The target is an XRE family transcriptional regulator from Rhizobiaceae.

Target sequence: MSMTTPILHEVTKVSATQDVDVYIVNVDLTDMNGERYVCDYCSRPDDSFGLNPIIRAWLTDNPDFPIDPYVPPAEPTAEELRAMMPPISPRQLRLALVRNGHSLASVDAAISALPDGQEKEESQIAWEYGTSFERLSPTLQAVAGALQMAPESVDVMWSQALAI

Starting minibinder: SISEKELRRKFYEFFMKLSSDEKRRIIKAKKEKKPKLKSLKDIENLFKKAAGSESVFEEFKEYVKQ

In silico complex, binder last:
Amino acid sequence: MSMTTPILHEVTKVSATQDVDVYIVNVDLTDMNGERYVCDYCSRPDDSFGLNPIIRAWLTDNPDFPIDPYVPPAEPTAEELRAMMPPISPRQLRLALVRNGHSLASVDAAISALPDGQEKEESQIAWEYGTSFERLSPTLQAVAGALQMAPESVDVMWSQALAI
Amino acid sequence: SISEKELRRKFYEFFMKLSSDEKRRIIKAKKEKKPKLKSLKDIENLFKKAAGSESVFEEFKEYVKQ
Repeated sequence: MSMTTPILHEVTKVSATQDVDVYIVNVDLTDMNGERYVCDYCSRPDDSFGLNPIIRAWLTDNPDFPIDPYVPPAEPTAEELRAMMPPISPRQLRLALVRNGHSLASVDAAISALPDGQEKEESQIAWEYGTSFERLSPTLQAVAGALQMAPESVDVMWSQALAI
Repeated sequence: SISEKELRRKFYEFFMKLSSDEKRRIIKAKKEKKPKLKSLKDIENLFKKAAGSESVFEEFKEYVKQ
């Protein structure tokens, strides 16, 4: 049961989005829990959840409020998307490498061929004892580089590994 | 119930289908708060931090049931 009726204190900006009737609304509000904050709220038509109904009512009551035009954001970069990939297990990584034509002996050789130093030793430790591998980990980047795998090929392999 | 492994895979699949605007907001929220993403509640909290994404989380819940 809701504890309070939300309060919309101020709208300072309304911006269009690529979707008709969907607006980014900069609002100062008190929510149903009594918490006051400012945010950029993505207001969709016919969404009855959360704070949307009070924001939609305000938009209806203020049809002359200026609406800034839609400015498409830059697409996420490939690297930003890679950062969103879930980690995989050692079993998934080894199977995916083998299924993509890389023997475990070739991976061992690739790690052994890294320049001597702390980074090589950390890669050996991560490879042998790691319990989880991130798409952007230094060990995976070093191994992929040594195996001459393009980042896009690693992306495909990662997707295959996630299904194992 | 869904395993953590399967939940994270479905989250990523769903995320990749979102608009660029939605993706940017989620990427920003994830960088700032570094959530655990181990349960449906963790993902719900992430979508709340991307402001106005409560309906997107409801869509995700339906996606997980498939």

All structures and binding effects here are model predictions, so experiments might show something different.

## Positions 8, 27 and 55

Do Arg8→His, Ile27→Gln and Ser55→Met make the binder stick better? No, predicted binding worsens. In the binder's first helix, His8 keeps the target's Pro86 but loses Pro87. In the second, Ile27 rested against the target's Pro76 and Met84, which polar Gln only grazes. In the fourth, Met55 touches the target's Asp47 without serine's hydrogen bond. Any of these losses could be responsible.

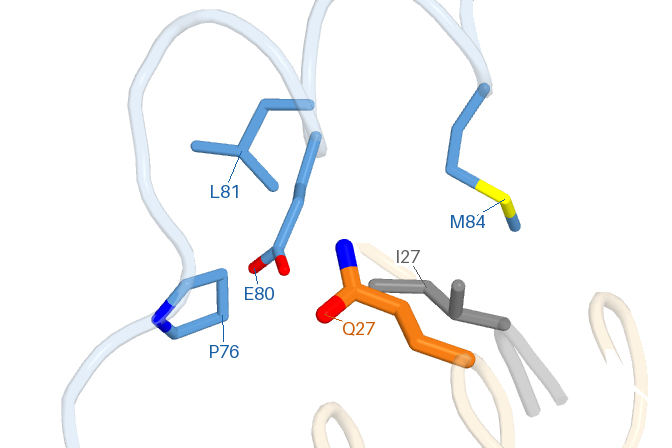
Ile27→Gln near the target's Pro76, Glu80, Leu81 and Met84, with the old side chain gray, the new one orange and target residues blue. Throughout, dashed lines are the polar contacts of just the one model drawn; the text goes by what most predictions agree on, which may be fewer bonds.

## Positions 15, 19 and 24

Would Phe15→Tyr, Ser19→Gln and Arg24→Ile improve on the parent sequence, the best design so far? No, they are a large predicted setback, leaving no reliable binding pose. The binder's Phe15 lay against the target's Leu81 and Met84, while loop residue Ser19 had no lasting contact. Its second-helix Arg24 formed a salt bridge with the target's Glu80, which isoleucine cannot do. That is a plausible cause, though not an isolated one.

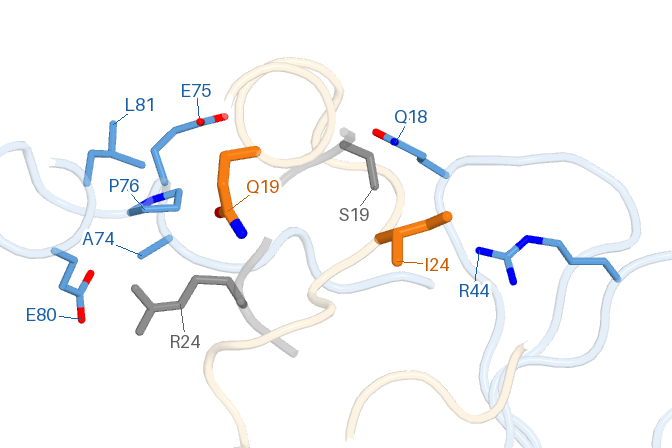
Arg24→Ile and Ser19→Gln, laid onto the earlier pose, near target residues including Gln18, Glu75 and Glu80.

## Position 12

Does Tyr12→Trp help or hurt? It helps predicted binding, and this variant becomes the parent sequence. Tryptophan keeps this first-helix position's contacts with the target's Met84, Met85 and Pro86 and also reaches Leu162. The larger ring probably covers this nonpolar patch more fully. Elsewhere, the binder's Arg24 gains a hydrogen bond to the backbone of the target's Glu75.

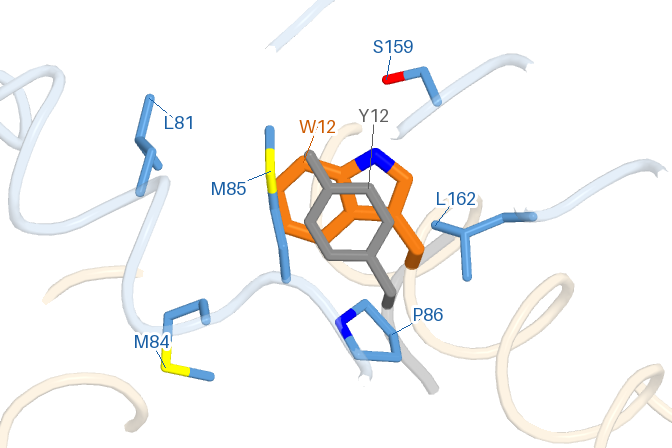
Tyr12→Trp among target residues including Met84, Met85, Pro86 and Leu162.

## Position 65

Can Lys65→Asn be regarded as beneficial? No, it is inconsequential in the model. Neither side chain, at the end of the binder's fourth helix, makes lasting contact with the target.

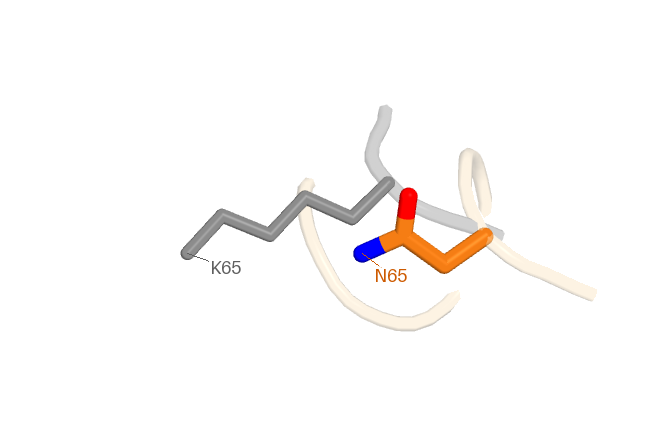
Lys65→Asn, with no target residue close enough to draw.

## Positions 8, 42 and 51

Do Arg8→Gln, Asp42→Ala and Ala51→Pro tighten binding? No, predicted binding stays roughly where it was. The binder's Gln8 still meets the target's Pro86 and Pro87, and position 42, in its third helix, stays out of contact. Its loop residue Ala51 only brushed a target strand, whereas Pro51 sits against Cys39 and Tyr41 there and makes a backbone hydrogen bond with Cys42. The closer fit brings no net gain.

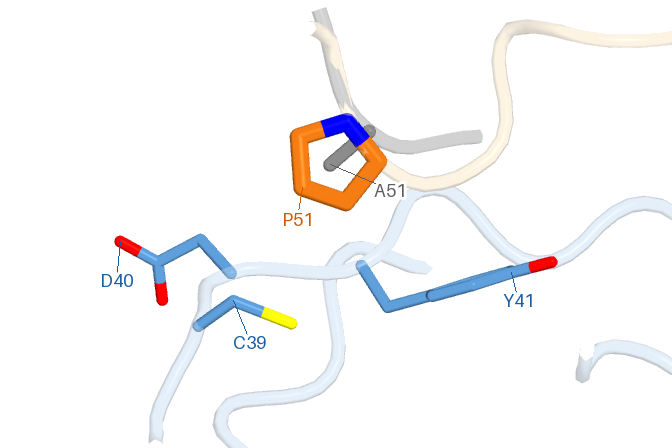
Ala51→Pro beside the target's Cys39, Asp40 and Tyr41.

## Positions 8, 12 and 52

Would adopting Arg8→Leu, Trp12→Phe and Gly52→Leu be an improvement? No, the model sees a lateral change. The binder's Leu8 loses the target's Pro87, Phe12 loses Leu162, and loop residue Leu52 gives up glycine's faint contacts. Phe12 still covers the target's Met84, Met85 and Pro86, suggesting that a smaller aromatic ring can serve, at least in this combination.

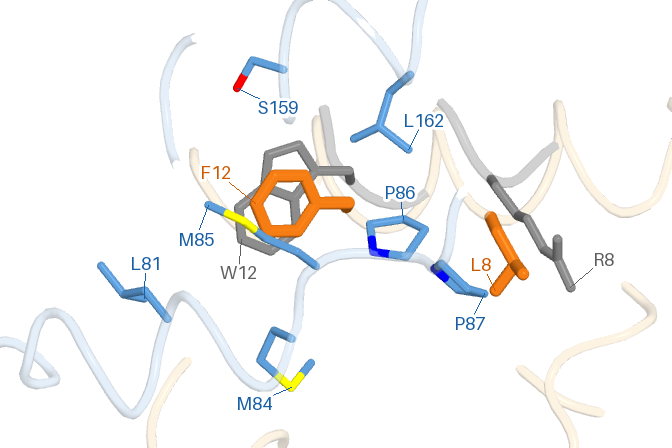
Trp12→Phe and Arg8→Leu near target residues including Met84, Pro86, Pro87 and Leu162.

## Positions 19, 24 and 27

Do Ser19→Leu, Arg24→His and Ile27→Gln help or hurt? They hurt predicted binding severely, and the model finds no convincing pose. The binder's Arg24 paired with the target's Glu80 and hydrogen-bonded to the backbone of Ala74 and Glu75. Histidine, shorter and mostly uncharged, is unlikely to do the same. Both variants lacking Arg24 lose their pose, but both also replace Ser19, and this one gives up Ile27's nonpolar contacts too.

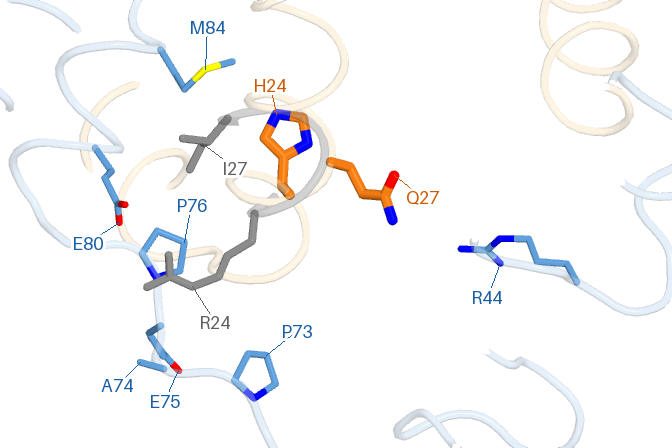
Arg24→His and Ile27→Gln, laid onto the earlier pose, near target residues including Ala74, Glu75, Pro76 and Glu80.

## Positions 9, 11 and 30

Are Arg9→Val, Phe11→Met and Lys30→Glu beneficial? No, their computed effect is negligible. In the binder's first helix, Val9 loosens contact with the target's Leu162 and loses Ala163, while Met11 only skims Met84. In the second, Glu30 keeps the target's Met84 but drops a hydrogen bond to the Ala83 backbone. New hydrogen bonds from the binder's Lys5 and Arg8 may compensate.

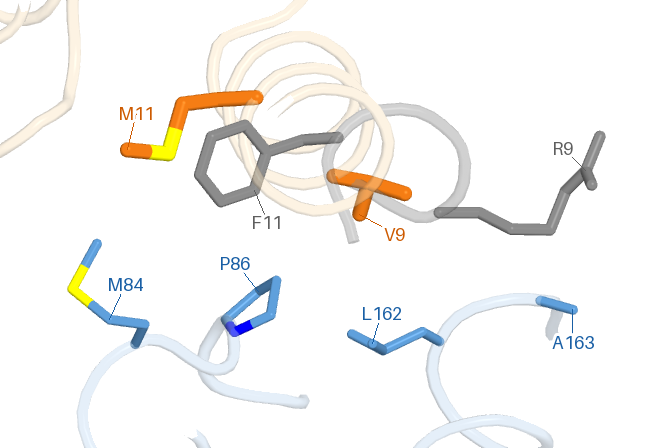
Arg9→Val and Phe11→Met near the target's Met84, Pro86, Leu162 and Ala163.

## Positions 15, 30 and 55

Do Phe15→Leu, Lys30→Met and Ser55→Glu give a firmer hold? No, predicted binding weakens, and the pose shifts. The binder's Leu15 loses phenylalanine's contacts with the target's Leu81 and Met84. Its Met30 keeps Met84 but cannot hydrogen-bond to Ala83. Its Glu55 leaves the target's Asp47, perhaps repelled by the like charge. Since Glu30 was tolerated, suspicion falls more on positions 15 and 55.

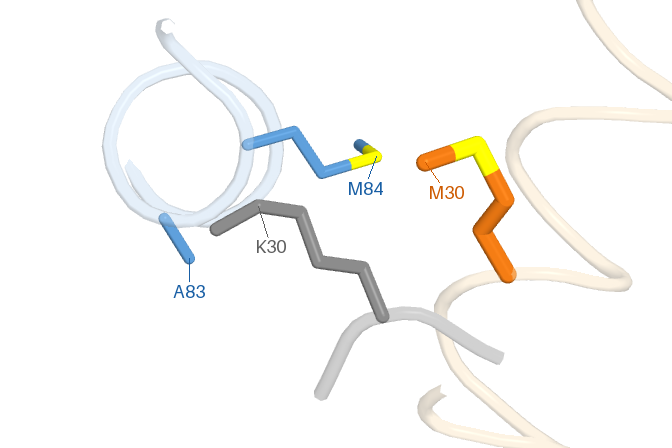
Lys30→Met beside the target's Ala83 and Met84.

## Position 23

Would switching to Lys23→Gln improve the design? No, it is predicted to be a sideways step. This second-helix residue goes from resting on the target's Pro76 to brushing Pro76 and Leu81. Neither the charge nor the closer contact appears essential.

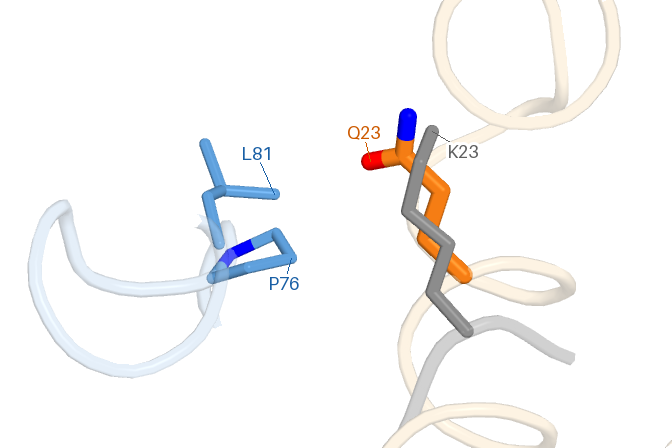
Lys23→Gln near the target's Pro76 and Leu81.

## Position 58

Does Glu58→Phe help or hurt? Neither, according to the model. Both side chains reach from the binder's fourth helix to the target's Phe49. Pairing aromatic rings looks attractive, but it offers no evident advantage here.

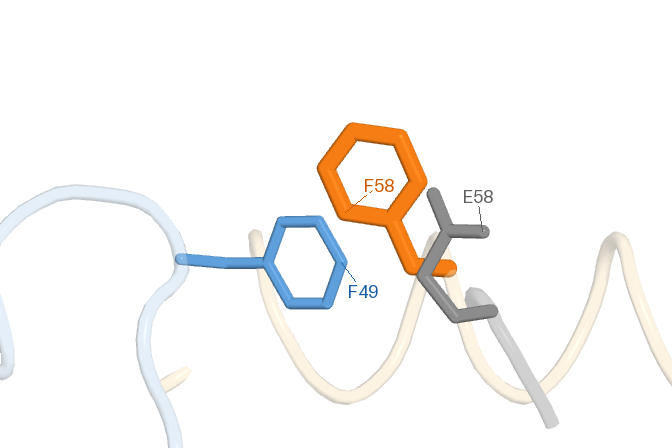
Glu58→Phe beside the target's Phe49.

## Position 52

Can Gly52→Met be counted as a benefit? No, it makes little predicted difference. The binder's glycine lightly touched the target's Tyr41, Cys42 and Asp47. Methionine, like leucine before it, finds no lasting partner.

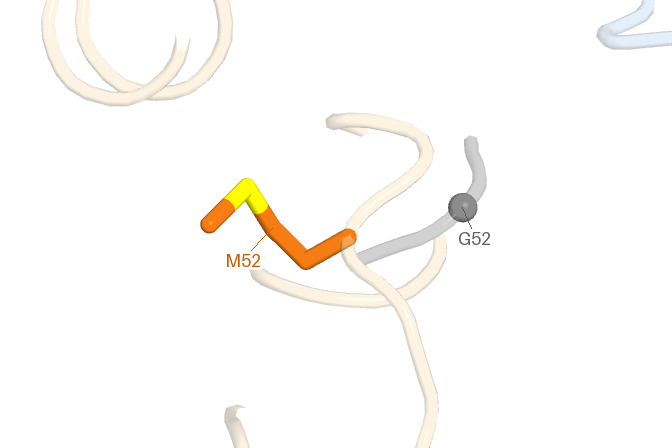
Gly52→Met, with the old binder laid onto the new pose and no target residue close enough to draw.

## Positions 8, 51 and 52

Do Arg8→Gln, Ala51→Pro and Gly52→Ile make the binder stick better? Yes, predicted binding improves, and all three pass into the parent sequence. The binder's Pro51 settles against the target's Asp40, Tyr41 and Cys42, while Ile52 grazes Cys42 and Gln8 only brushes Pro86 and Pro87. Its Asp21 also gains a hydrogen bond to the target's Tyr70.

Gln8 and Pro51 brought no gain earlier alongside Ala42. Proline and branched isoleucine may together stiffen the loop in a useful shape, but no single replacement can take the credit.

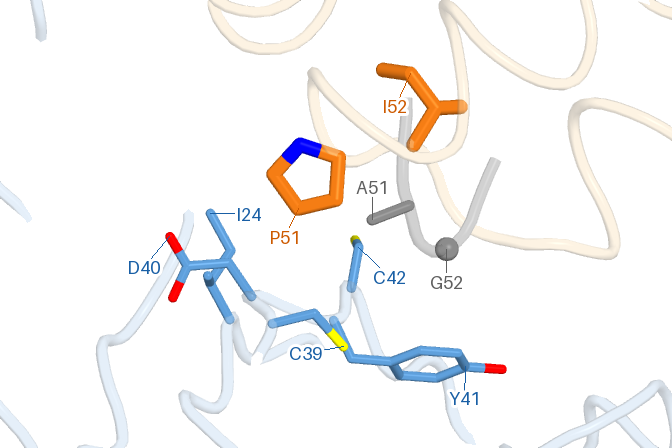
Ala51→Pro and Gly52→Ile near target residues including Asp40, Tyr41 and Cys42.

## Position 21

Would Asp21→Gln improve on the new parent sequence? No, the predicted change is lateral. At the start of the binder's second helix, aspartate hydrogen-bonded to the target's Tyr70 and the Gln18 backbone. Glutamine keeps the backbone bond and trades Tyr70 for contact with Pro73, so a negative charge seems unnecessary.

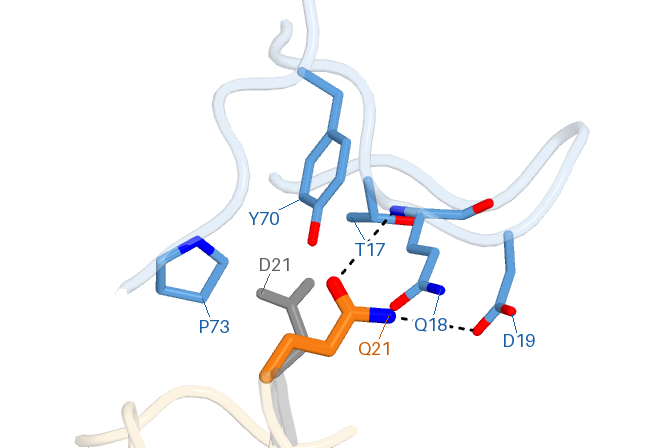
Asp21→Gln near target residues including Gln18, Tyr70 and Pro73.

## Position 31

Does Lys31→Arg help or hurt? Neither, as modelled. Lysine, in the binder's second helix, scarcely reached the target's Glu80, and arginine forms a salt bridge with it. However, the binder's Arg24 loses its hydrogen bond to the target's Glu75 backbone, which may offset the gain.

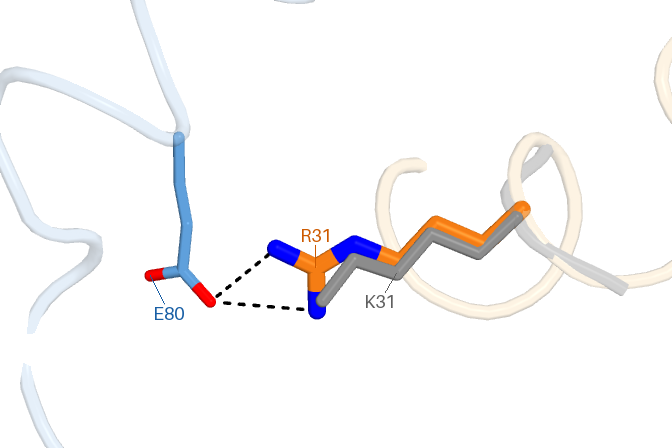
Lys31→Arg beside the target's Glu80.

## Positions 27, 52 and 58

Can Ile27→Trp, Ile52→Val and Glu58→Asn be regarded as beneficial? No, they are predicted to be detrimental. The binder's Trp27 keeps the target's Pro76 and Met84 and adds Glu80, while Val52 and Asn58 preserve their predecessors' contacts. Its Lys23 and Ser55 lose their snug fit against the target's Pro76 and Asp47. The bulky ring may crowd the interface, but the contacts do not settle the cause.

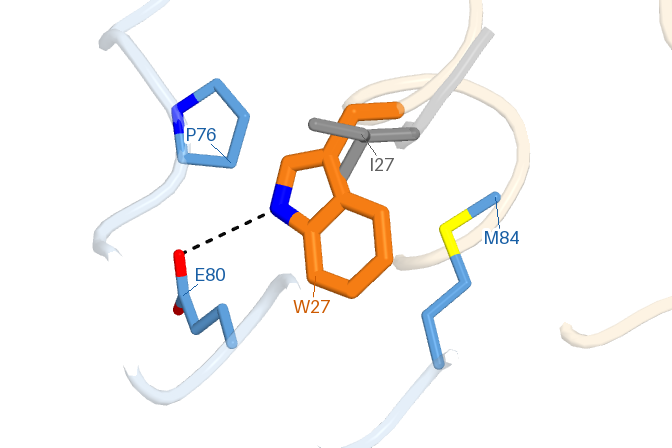
Ile27→Trp near the target's Pro76, Glu80 and Met84.

## Position 21 again

Does Asp21→Ile strengthen binding? No, it weakens predicted binding. Isoleucine rests on the target's Tyr70 and Pro73, but its side chain cannot hydrogen-bond. Farther away, the binder's Pro51 and Glu54 lose the target's Tyr41. Because glutamine was tolerated and kept the bond to the target's Gln18 backbone, that polar link probably matters.

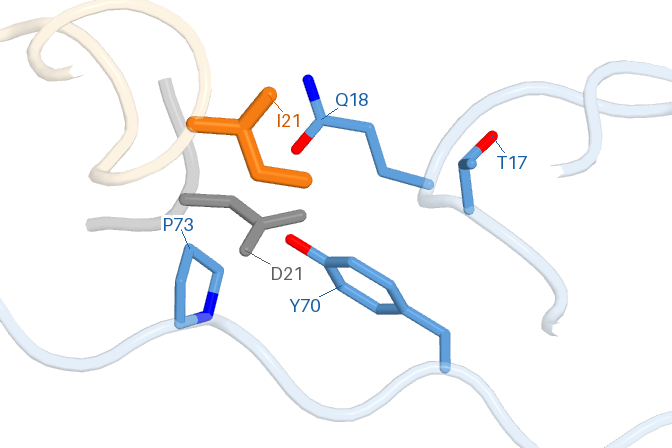
Asp21→Ile near the target's Thr17, Gln18, Tyr70 and Pro73.

## Position 53

Would Ser53→Ile be a step forward? No, the prediction stays about level. Both versions of this binder loop residue lie against the target's Cys42 and Arg44. The extra bulk finds no new partner, and the binder's Ser55 loses some contact with the target's Asp47.

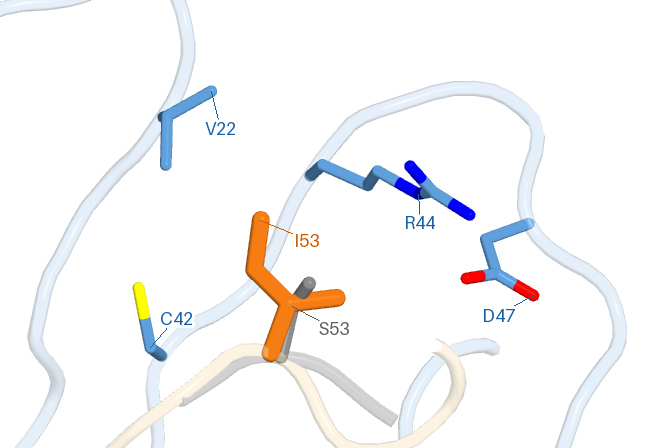
Ser53→Ile near the target's Val22, Cys42, Arg44 and Asp47.

## What this target favors

The best design carries Arg8→Gln, Tyr12→Trp, Ala51→Pro and Gly52→Ile. It has a confidently modelled interface and is predicted to bind far better than the starting minibinder.

Final sequence: SISEKELQRKFWEFFMKLSSDEKRRIIKAKKEKKPKLKSLKDIENLFKKAPISESVFEEFKEYVKQ

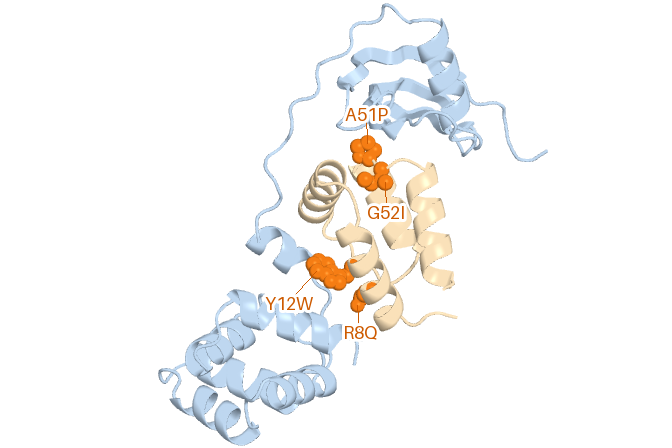
The final complex, with the target pale blue, the binder pale orange and side chains that differ from the start shown as orange spheres.

The predictions favor nonpolar side chains over the target's Pro76, Leu81, Met84, Met85 and Pro86: an aromatic ring at binder position 12, where tryptophan beats tyrosine, together with Phe15 and Ile27. Beside that patch, they favor Arg24 for the target's Glu80 and nearby backbone, and a hydrogen-bonding residue at 21 for the Gln18 backbone. Along the target's Asp40 to Cys42 strand, they favor Pro51 with Ile52, a pairing tested along with Gln8. Next to the target's Asp47, they favor small, polar Ser55.

The predictions argue against isoleucine at binder position 21. Every variant replacing Phe15, Ser19, Arg24, Ile27 or Ser55 also fares worse, though always with other replacements present. Extra bulk at 53, an aromatic ring at 58 and an added salt bridge from 31 bring no predicted gain on their own.